# A minibinder for a Staphylococcus epidermidis deoxyribonucleotidase

A surface that mixes charged, amide and aromatic groups poses a problem of balance. Its polar groups need partners to replace the water they lose, while its rings need a close fit. Such a site, formed by helices and loops, lay on the putative 5'(3')-deoxyribonucleotidase of Staphylococcus epidermidis.

Target sequence: MTRQRIAIDMDEVLADTLGAVVKAVNERADLNIKMESLNGKKLKHMIPEHEGLVMDILKEPGFFRNLDVMPHAQEVVKQLNEHYDIYIATAAMDVPTSFHDKYEWLLEYFPFLDPQHFVFCGRKNIILADYLIDDNPKQLEIFEGKSIMFTASHNVYEHRFERVSGWRDVKNYFNSIEK

Starting minibinder, 69 residues: SDKELEAKIKAVAGDAGKLKALLEEYKAKSKDFSVKLRPQGKYVVHYEGALFTIDAKTGELVFAYLPKQ

Every structure and binding outcome described here was computed rather than measured.

The starting binder met the target mainly through four strands. On the first, Arg38 formed a salt bridge with target Glu108 and hydrogen bonds with Asn66, Tyr109 and the Arg65 backbone, although both it and binder Lys36 lay near the positive charge of Arg65. Binder Gln40, in the following loop, rested against target Asp68. On the second strand, Val44 touched target Glu108 and Tyr109, and His46 hydrogen-bonded to the Glu108 backbone.

The third strand placed Leu51 against target Tyr109 and Pro111, with Thr53 hydrogen-bonded to target Gln74. On the fourth, Phe63 covered target Gln74, Glu75, Lys78 and Phe112, and Tyr65 met target Lys78, Pro111 and Phe112. All edits were to the binder, and each variant was compared with the current lead, initially this design.

## Arg38Val/Leu51Asn/Tyr65Phe

Arg38Val/Leu51Asn/Tyr65Phe was disfavored by the calculation. The variant could not be placed reliably on the target. Valine could not reproduce the arginine's polar bonds, and asparagine offered target Tyr109 and Pro111 less nonpolar surface, so either loss may have mattered.

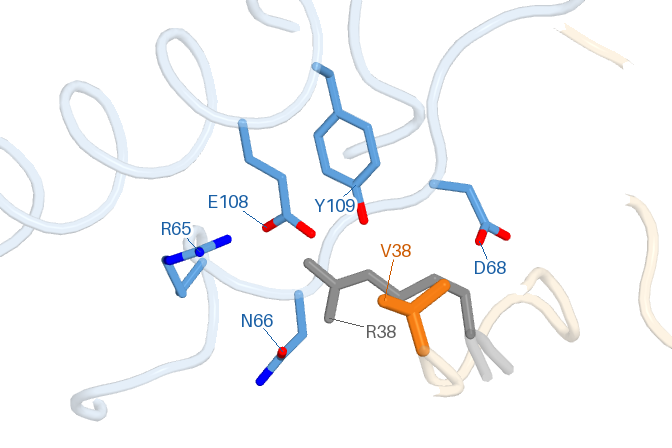
Arg38Val is shown with target Arg65, Asn66, Asp68, Glu108 and Tyr109, with the old side chain gray, the new one orange and target residues blue. The close-ups each come from a single predicted structure, whose polar contacts are dashed; only those that persist from model to model count as bonds in the text.

## His46Phe/Thr53Ile

The pair His46Phe/Thr53Ile was predicted to be harmful. Both edits removed hydrogen-bonding groups, which had served the target's Glu108 backbone and Gln74. That was a plausible cost, though the new geometry was uncertain.

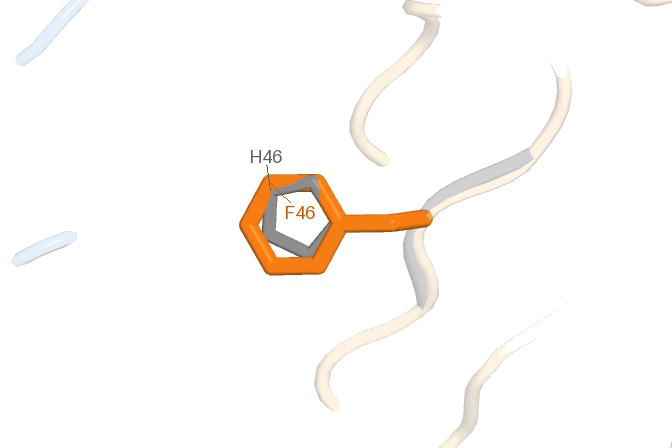
His46Phe is shown with the old binder laid onto the new pose and no target residue near enough to draw.

## Gln40Lys/Leu51Pro/Val62Ile

The calculation disfavored Gln40Lys/Leu51Pro/Val62Ile, and gave no dependable arrangement for it. Binder Val62, on the fourth strand, had made no lasting target contact. Proline lacks a backbone amide hydrogen and may have disturbed the third strand, but its effect was not isolated.

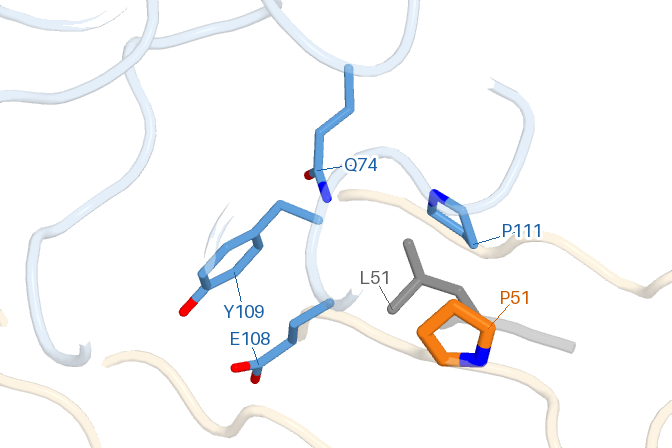
Leu51Pro is shown with target Gln74, Glu108, Tyr109 and Pro111.

## Arg38Lys/His46Asn

Arg38Lys/His46Asn was predicted to be harmless, but brought no gain and was not kept. Lysine preserved the positive charge and asparagine the capacity for hydrogen bonding. Whether either still reached target Glu108 was unresolved.

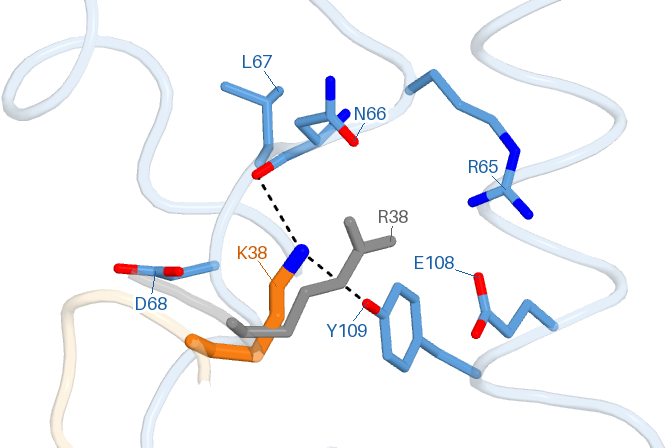
Arg38Lys appears with target Arg65, Asn66, Asp68, Glu108 and Tyr109.

## Gln40Lys/His46Lys

With Gln40Lys/His46Lys, the prediction hardly moved. The edits put positive charges at positions that had faced target Asp68 and Glu108, but this apparent complementarity produced no well-defined complex.

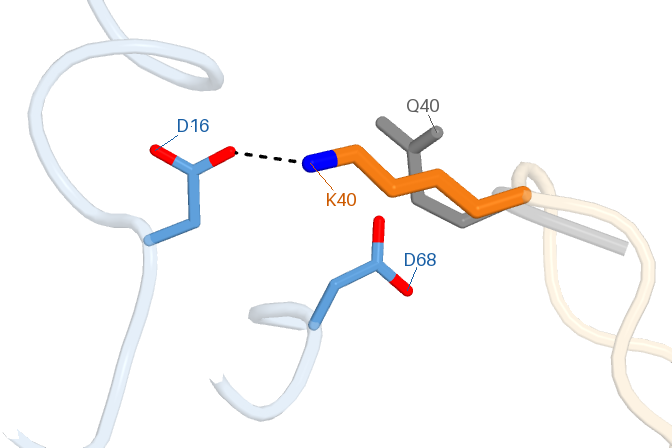
Gln40Lys is shown with target Asp16 and Asp68.

## Leu51Arg

The single edit Leu51Arg was neutral in the calculation. Arginine's aliphatic stem might have replaced some of the leucine's contact with target Tyr109 and Pro111, although the placement was too doubtful to confirm this.

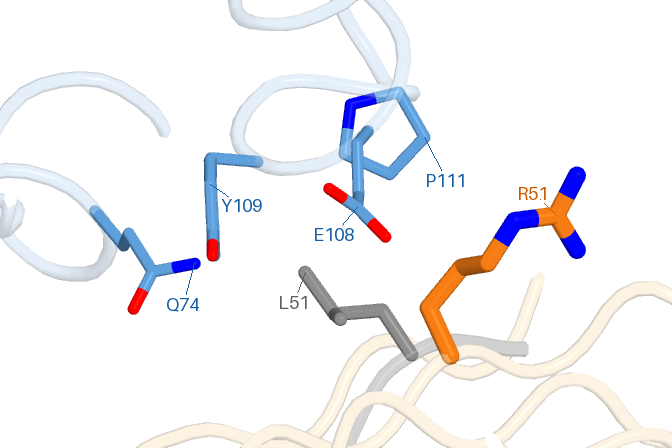
Leu51Arg appears with target Gln74, Glu108, Tyr109 and Pro111.

## Gln40Asn/Leu51Ala/Phe63Tyr

Together, Gln40Asn/Leu51Ala/Phe63Tyr were predicted to be harmful. Alanine removed most of a packing side chain, and tyrosine added a hydroxyl to the ring that had lain against target Phe112. Without a trustworthy model of the complex, both remained only possible causes.

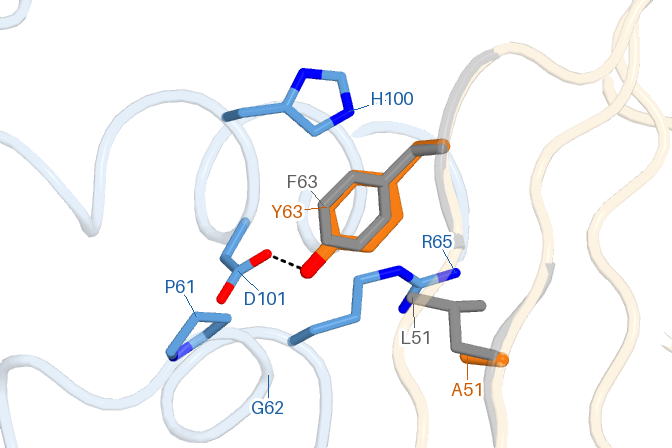
Phe63Tyr and Leu51Ala are shown with target Pro61, Gly62, Arg65, His100 and Asp101, with the old binder laid onto the new pose.

## Val12Ala/His46Asn/Glu48Lys

Val12Ala/His46Asn/Glu48Lys made little computed difference, and the starting design remained the current lead. Binder Val12, in the first helix, and Glu48, in a loop, had lacked steady target partners. Asparagine again seemed tolerable in place of His46, though its contacts could not be established.

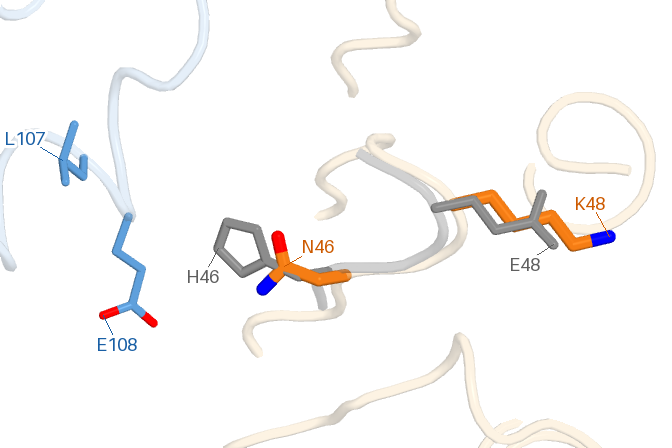
His46Asn and Glu48Lys are shown with target Leu107 and Glu108.

## Gln40Ser/Thr53Gln

Gln40Ser/Thr53Gln was favored by the calculation and became the current lead. Serine maintained the loop's contact with target Asp68. Glutamine kept the hydrogen bond to target Gln74 and also lay against Tyr109. Its longer reach may have explained the gain, but the edits were not tested separately.

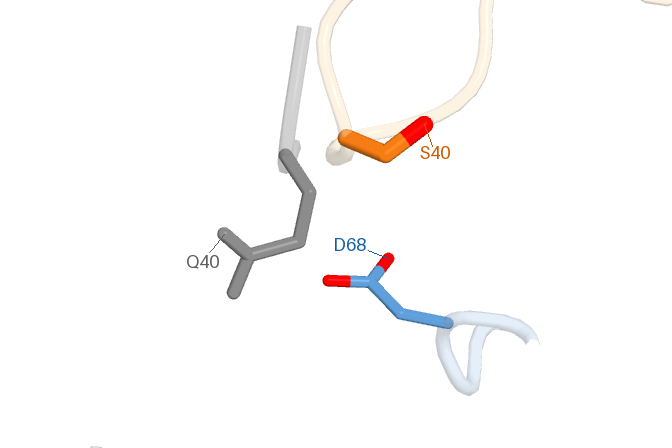
Gln40Ser is shown beside target Asp68.

## Ser40Lys/Asp55Asn

The calculation was indifferent to Ser40Lys/Asp55Asn, which was set aside. Lysine formed salt bridges with target Asp16 and Asp68, while binder Gln53 lost its contact with target Tyr109. Position 55, on the third strand, stayed out of the interface. The new ion pairs perhaps only repaid the cost of shedding water.

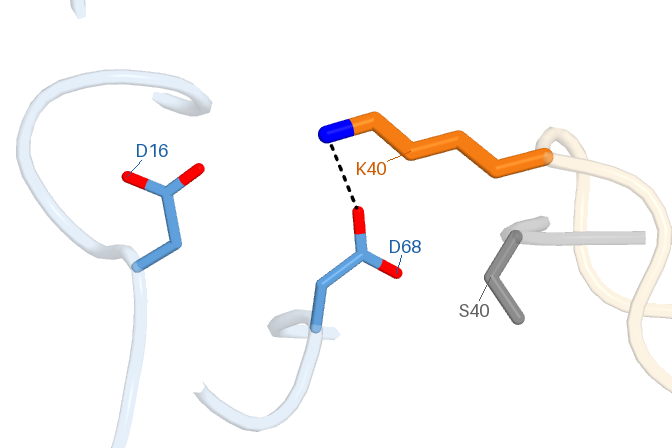
Ser40Lys is shown with target Asp16 and Asp68.

## Arg38Lys/Pro39Ser/Tyr65Ile

Arg38Lys/Pro39Ser/Tyr65Ile was predicted to be harmful. Lysine gave up the salt bridge to target Glu108 and bonded to Tyr109 and the backbone of Asn66 and Leu67. In the loop, where proline had grazed target Asn66, serine touched Lys23 and hydrogen-bonded to Asp68.

Isoleucine retained target Pro111 and Phe112 but lost Lys78, while binder Leu51 and Gln53 parted from target Pro111 and Tyr109, respectively. The new polar bonds apparently did not make up for these losses.

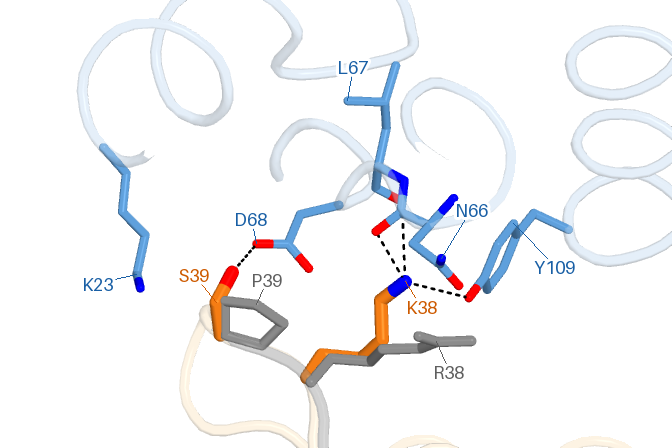
Arg38Lys and Pro39Ser appear with target Lys23, Asn66, Leu67, Asp68 and Tyr109, with the old binder laid onto the new pose.

## Arg38Trp/His46Asn/Gln53Ser

The calculation strongly disfavored Arg38Trp/His46Asn/Gln53Ser. No credible binding geometry emerged. Bulky, uncharged tryptophan could not preserve the salt bridge with target Glu108, and serine may have been too short to span target Gln74 and Tyr109.

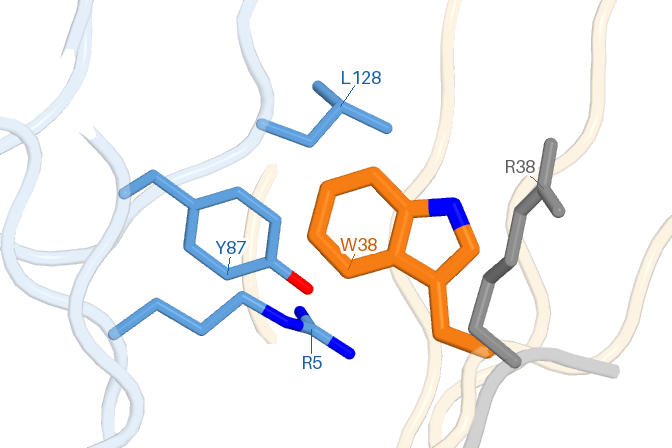
Arg38Trp is shown with target Arg5, Tyr87 and Leu128, with the old binder laid onto the new pose.

## Lys42Asn/Leu51Phe/Tyr65Phe

Lys42Asn/Leu51Phe/Tyr65Phe was predicted to be very helpful, and all three edits were carried forward. Binder Phe51 lay against target Gln74 and Tyr109, whereas leucine had met Tyr109 and Pro111. Binder Phe65 kept the tyrosine's partners, and position 42, on the second strand, had no steady partner before or after.

Elsewhere, binder Lys36 no longer sat near the like charge of target Arg65, and binder Gln53 ceased touching target Tyr109. A broad ring at position 51 was a plausible source of the gain, although this variant alone could not show it.

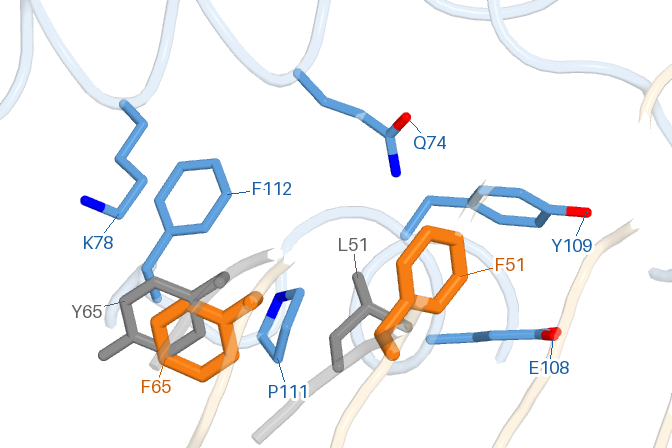
Tyr65Phe and Leu51Phe are shown with target Gln74, Lys78, Glu108, Tyr109, Pro111 and Phe112.

## Leu5Phe/Ala50Gly/Asp55Asn

Leu5Phe/Ala50Gly/Asp55Asn was heavily disfavored by the calculation. None of the original residues had steadily touched the target and the new placement was unreliable, so contacts offered no explanation. Extra bulk in the first helix or a flexible glycine in the third strand may have unsettled the binder's fold.

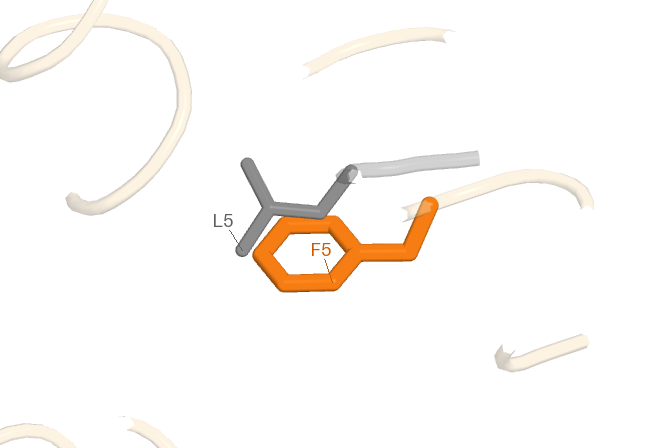
Leu5Phe is shown with no target residue close enough to draw.

## Ser40Asn

On its own, Ser40Asn was predicted to be helpful, and this variant became the current lead. Like serine, asparagine touched target Asp68 and bonded to it through the binder backbone. Neighboring Pro39 now also rested on Asp68, suggesting that the loop fitted more closely.

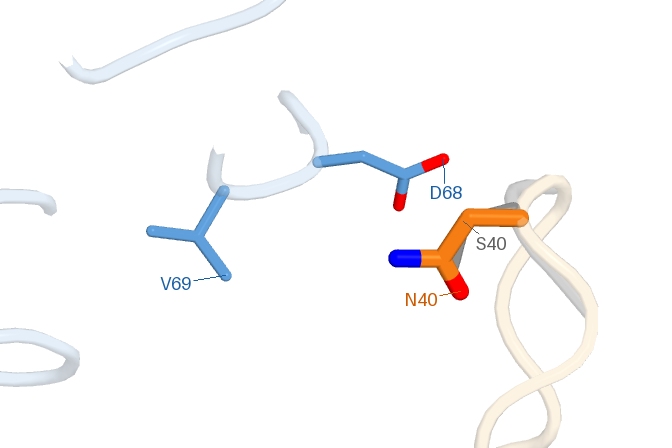
Ser40Asn is shown with target Asp68 and Val69.

## Phe65Tyr

The reversal Phe65Tyr was predicted to be harmless, and was not adopted. Either ring contacted target Lys78, Pro111 and Phe112. The hydroxyl thus seemed unimportant, implying that the earlier large gain owed more to Leu51Phe or Lys42Asn.

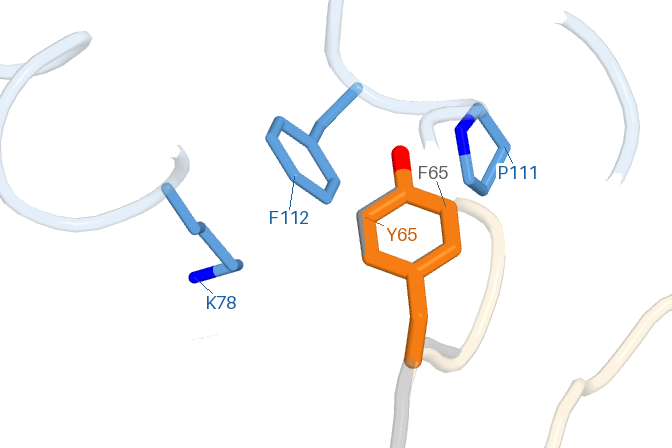
Phe65Tyr appears with target Lys78, Pro111 and Phe112.

## Glu6Asp/Asn40Ser/Val44Ile

For Glu6Asp/Asn40Ser/Val44Ile, the predicted harm was large. The variant undid the favorable loop edit and enlarged binder Val44, which had only brushed target Glu108 and Tyr109. Binder Glu6, in the first helix, had been outside the interface. The complex was too uncertain to show whether crowding added to the loss.

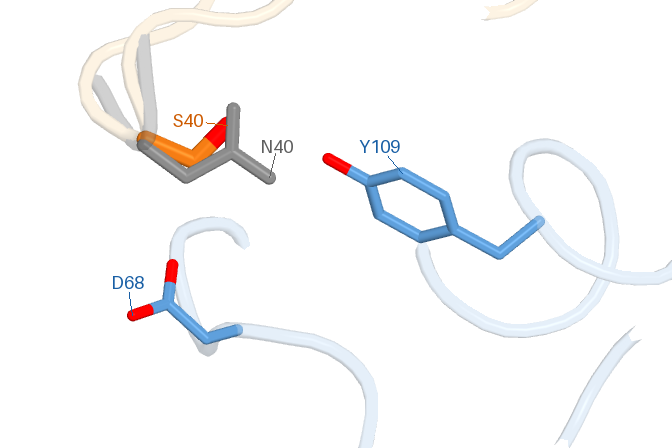
Asn40Ser is shown with target Asp68 and Tyr109, with the old binder laid onto the new pose.

## Phe51Gln

Phe51Gln was disfavored by the calculation. Glutamine hydrogen-bonded to target Gln74 and the Glu108 backbone, but the ring's packing against Gln74 and Tyr109 disappeared. Binder Val44 gained contact with target Tyr109, while binder Phe65 lost target Lys78. Aromatic packing here appeared to be worth more than the added hydrogen bonds.

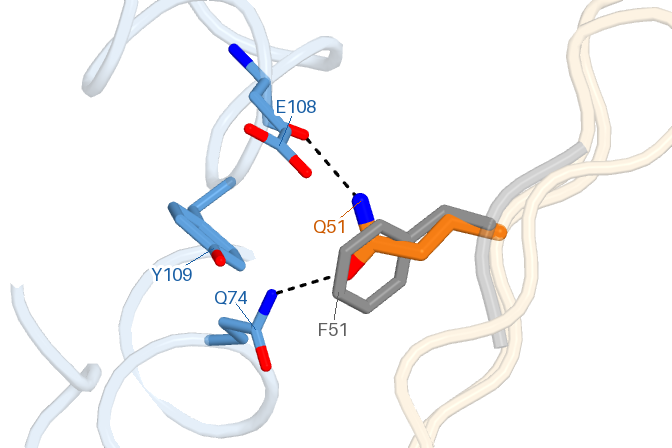
Phe51Gln is shown with target Gln74, Glu108 and Tyr109.

## The resulting design

The best design overall was the Ser40Asn variant, which differed from the start by Gln40Asn/Lys42Asn/Leu51Phe/Thr53Gln/Tyr65Phe. The calculation strongly favored it over the starting binder and modelled its interface with confidence.

Final sequence: SDKELEAKIKAVAGDAGKLKALLEEYKAKSKDFSVKLRPNGNYVVHYEGAFFQIDAKTGELVFAFLPKQ

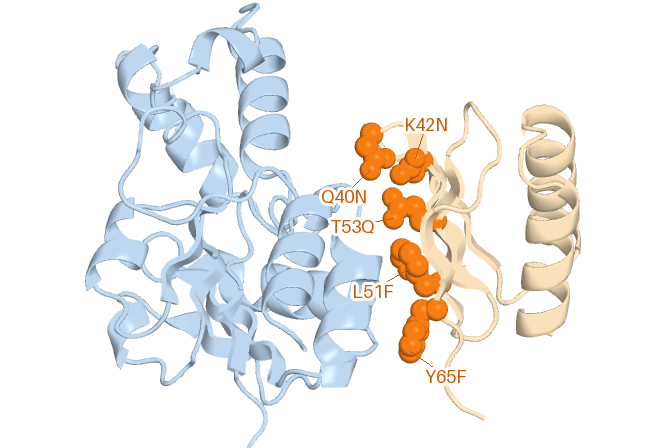
The whole final complex is shown with the target pale blue, the binder pale orange and side chains that differ from the start as orange spheres.

## What the target asked of a binder

The predictions favored a sheet bearing aromatic side chains. At binder position 51, phenylalanine against target Gln74 and Tyr109 was preferred to glutamine. Position 65 accepted phenylalanine or tyrosine over target Lys78, Pro111 and Phe112. Binder Phe63 covered target Gln74, Glu75, Lys78 and Phe112, though it was never edited alone.

Polar residues completed the favored interface. Binder Asn40, preferred to serine, joined Pro39 against target Asp68, while binder Gln53 and His46 hydrogen-bonded to target Gln74 and Glu108, respectively. Binder Arg38 bonded to target Asn66 and paired with Asp68.

The predictions gave no reward for extra lysines near the target's acidic groups. They also argued against an uncharged residue at position 38, against proline, alanine or asparagine at 51, and against isoleucine or serine at 53, although these warnings came from combined edits. Even positions away from the target called for care, since one set of edits there was predicted to be very harmful.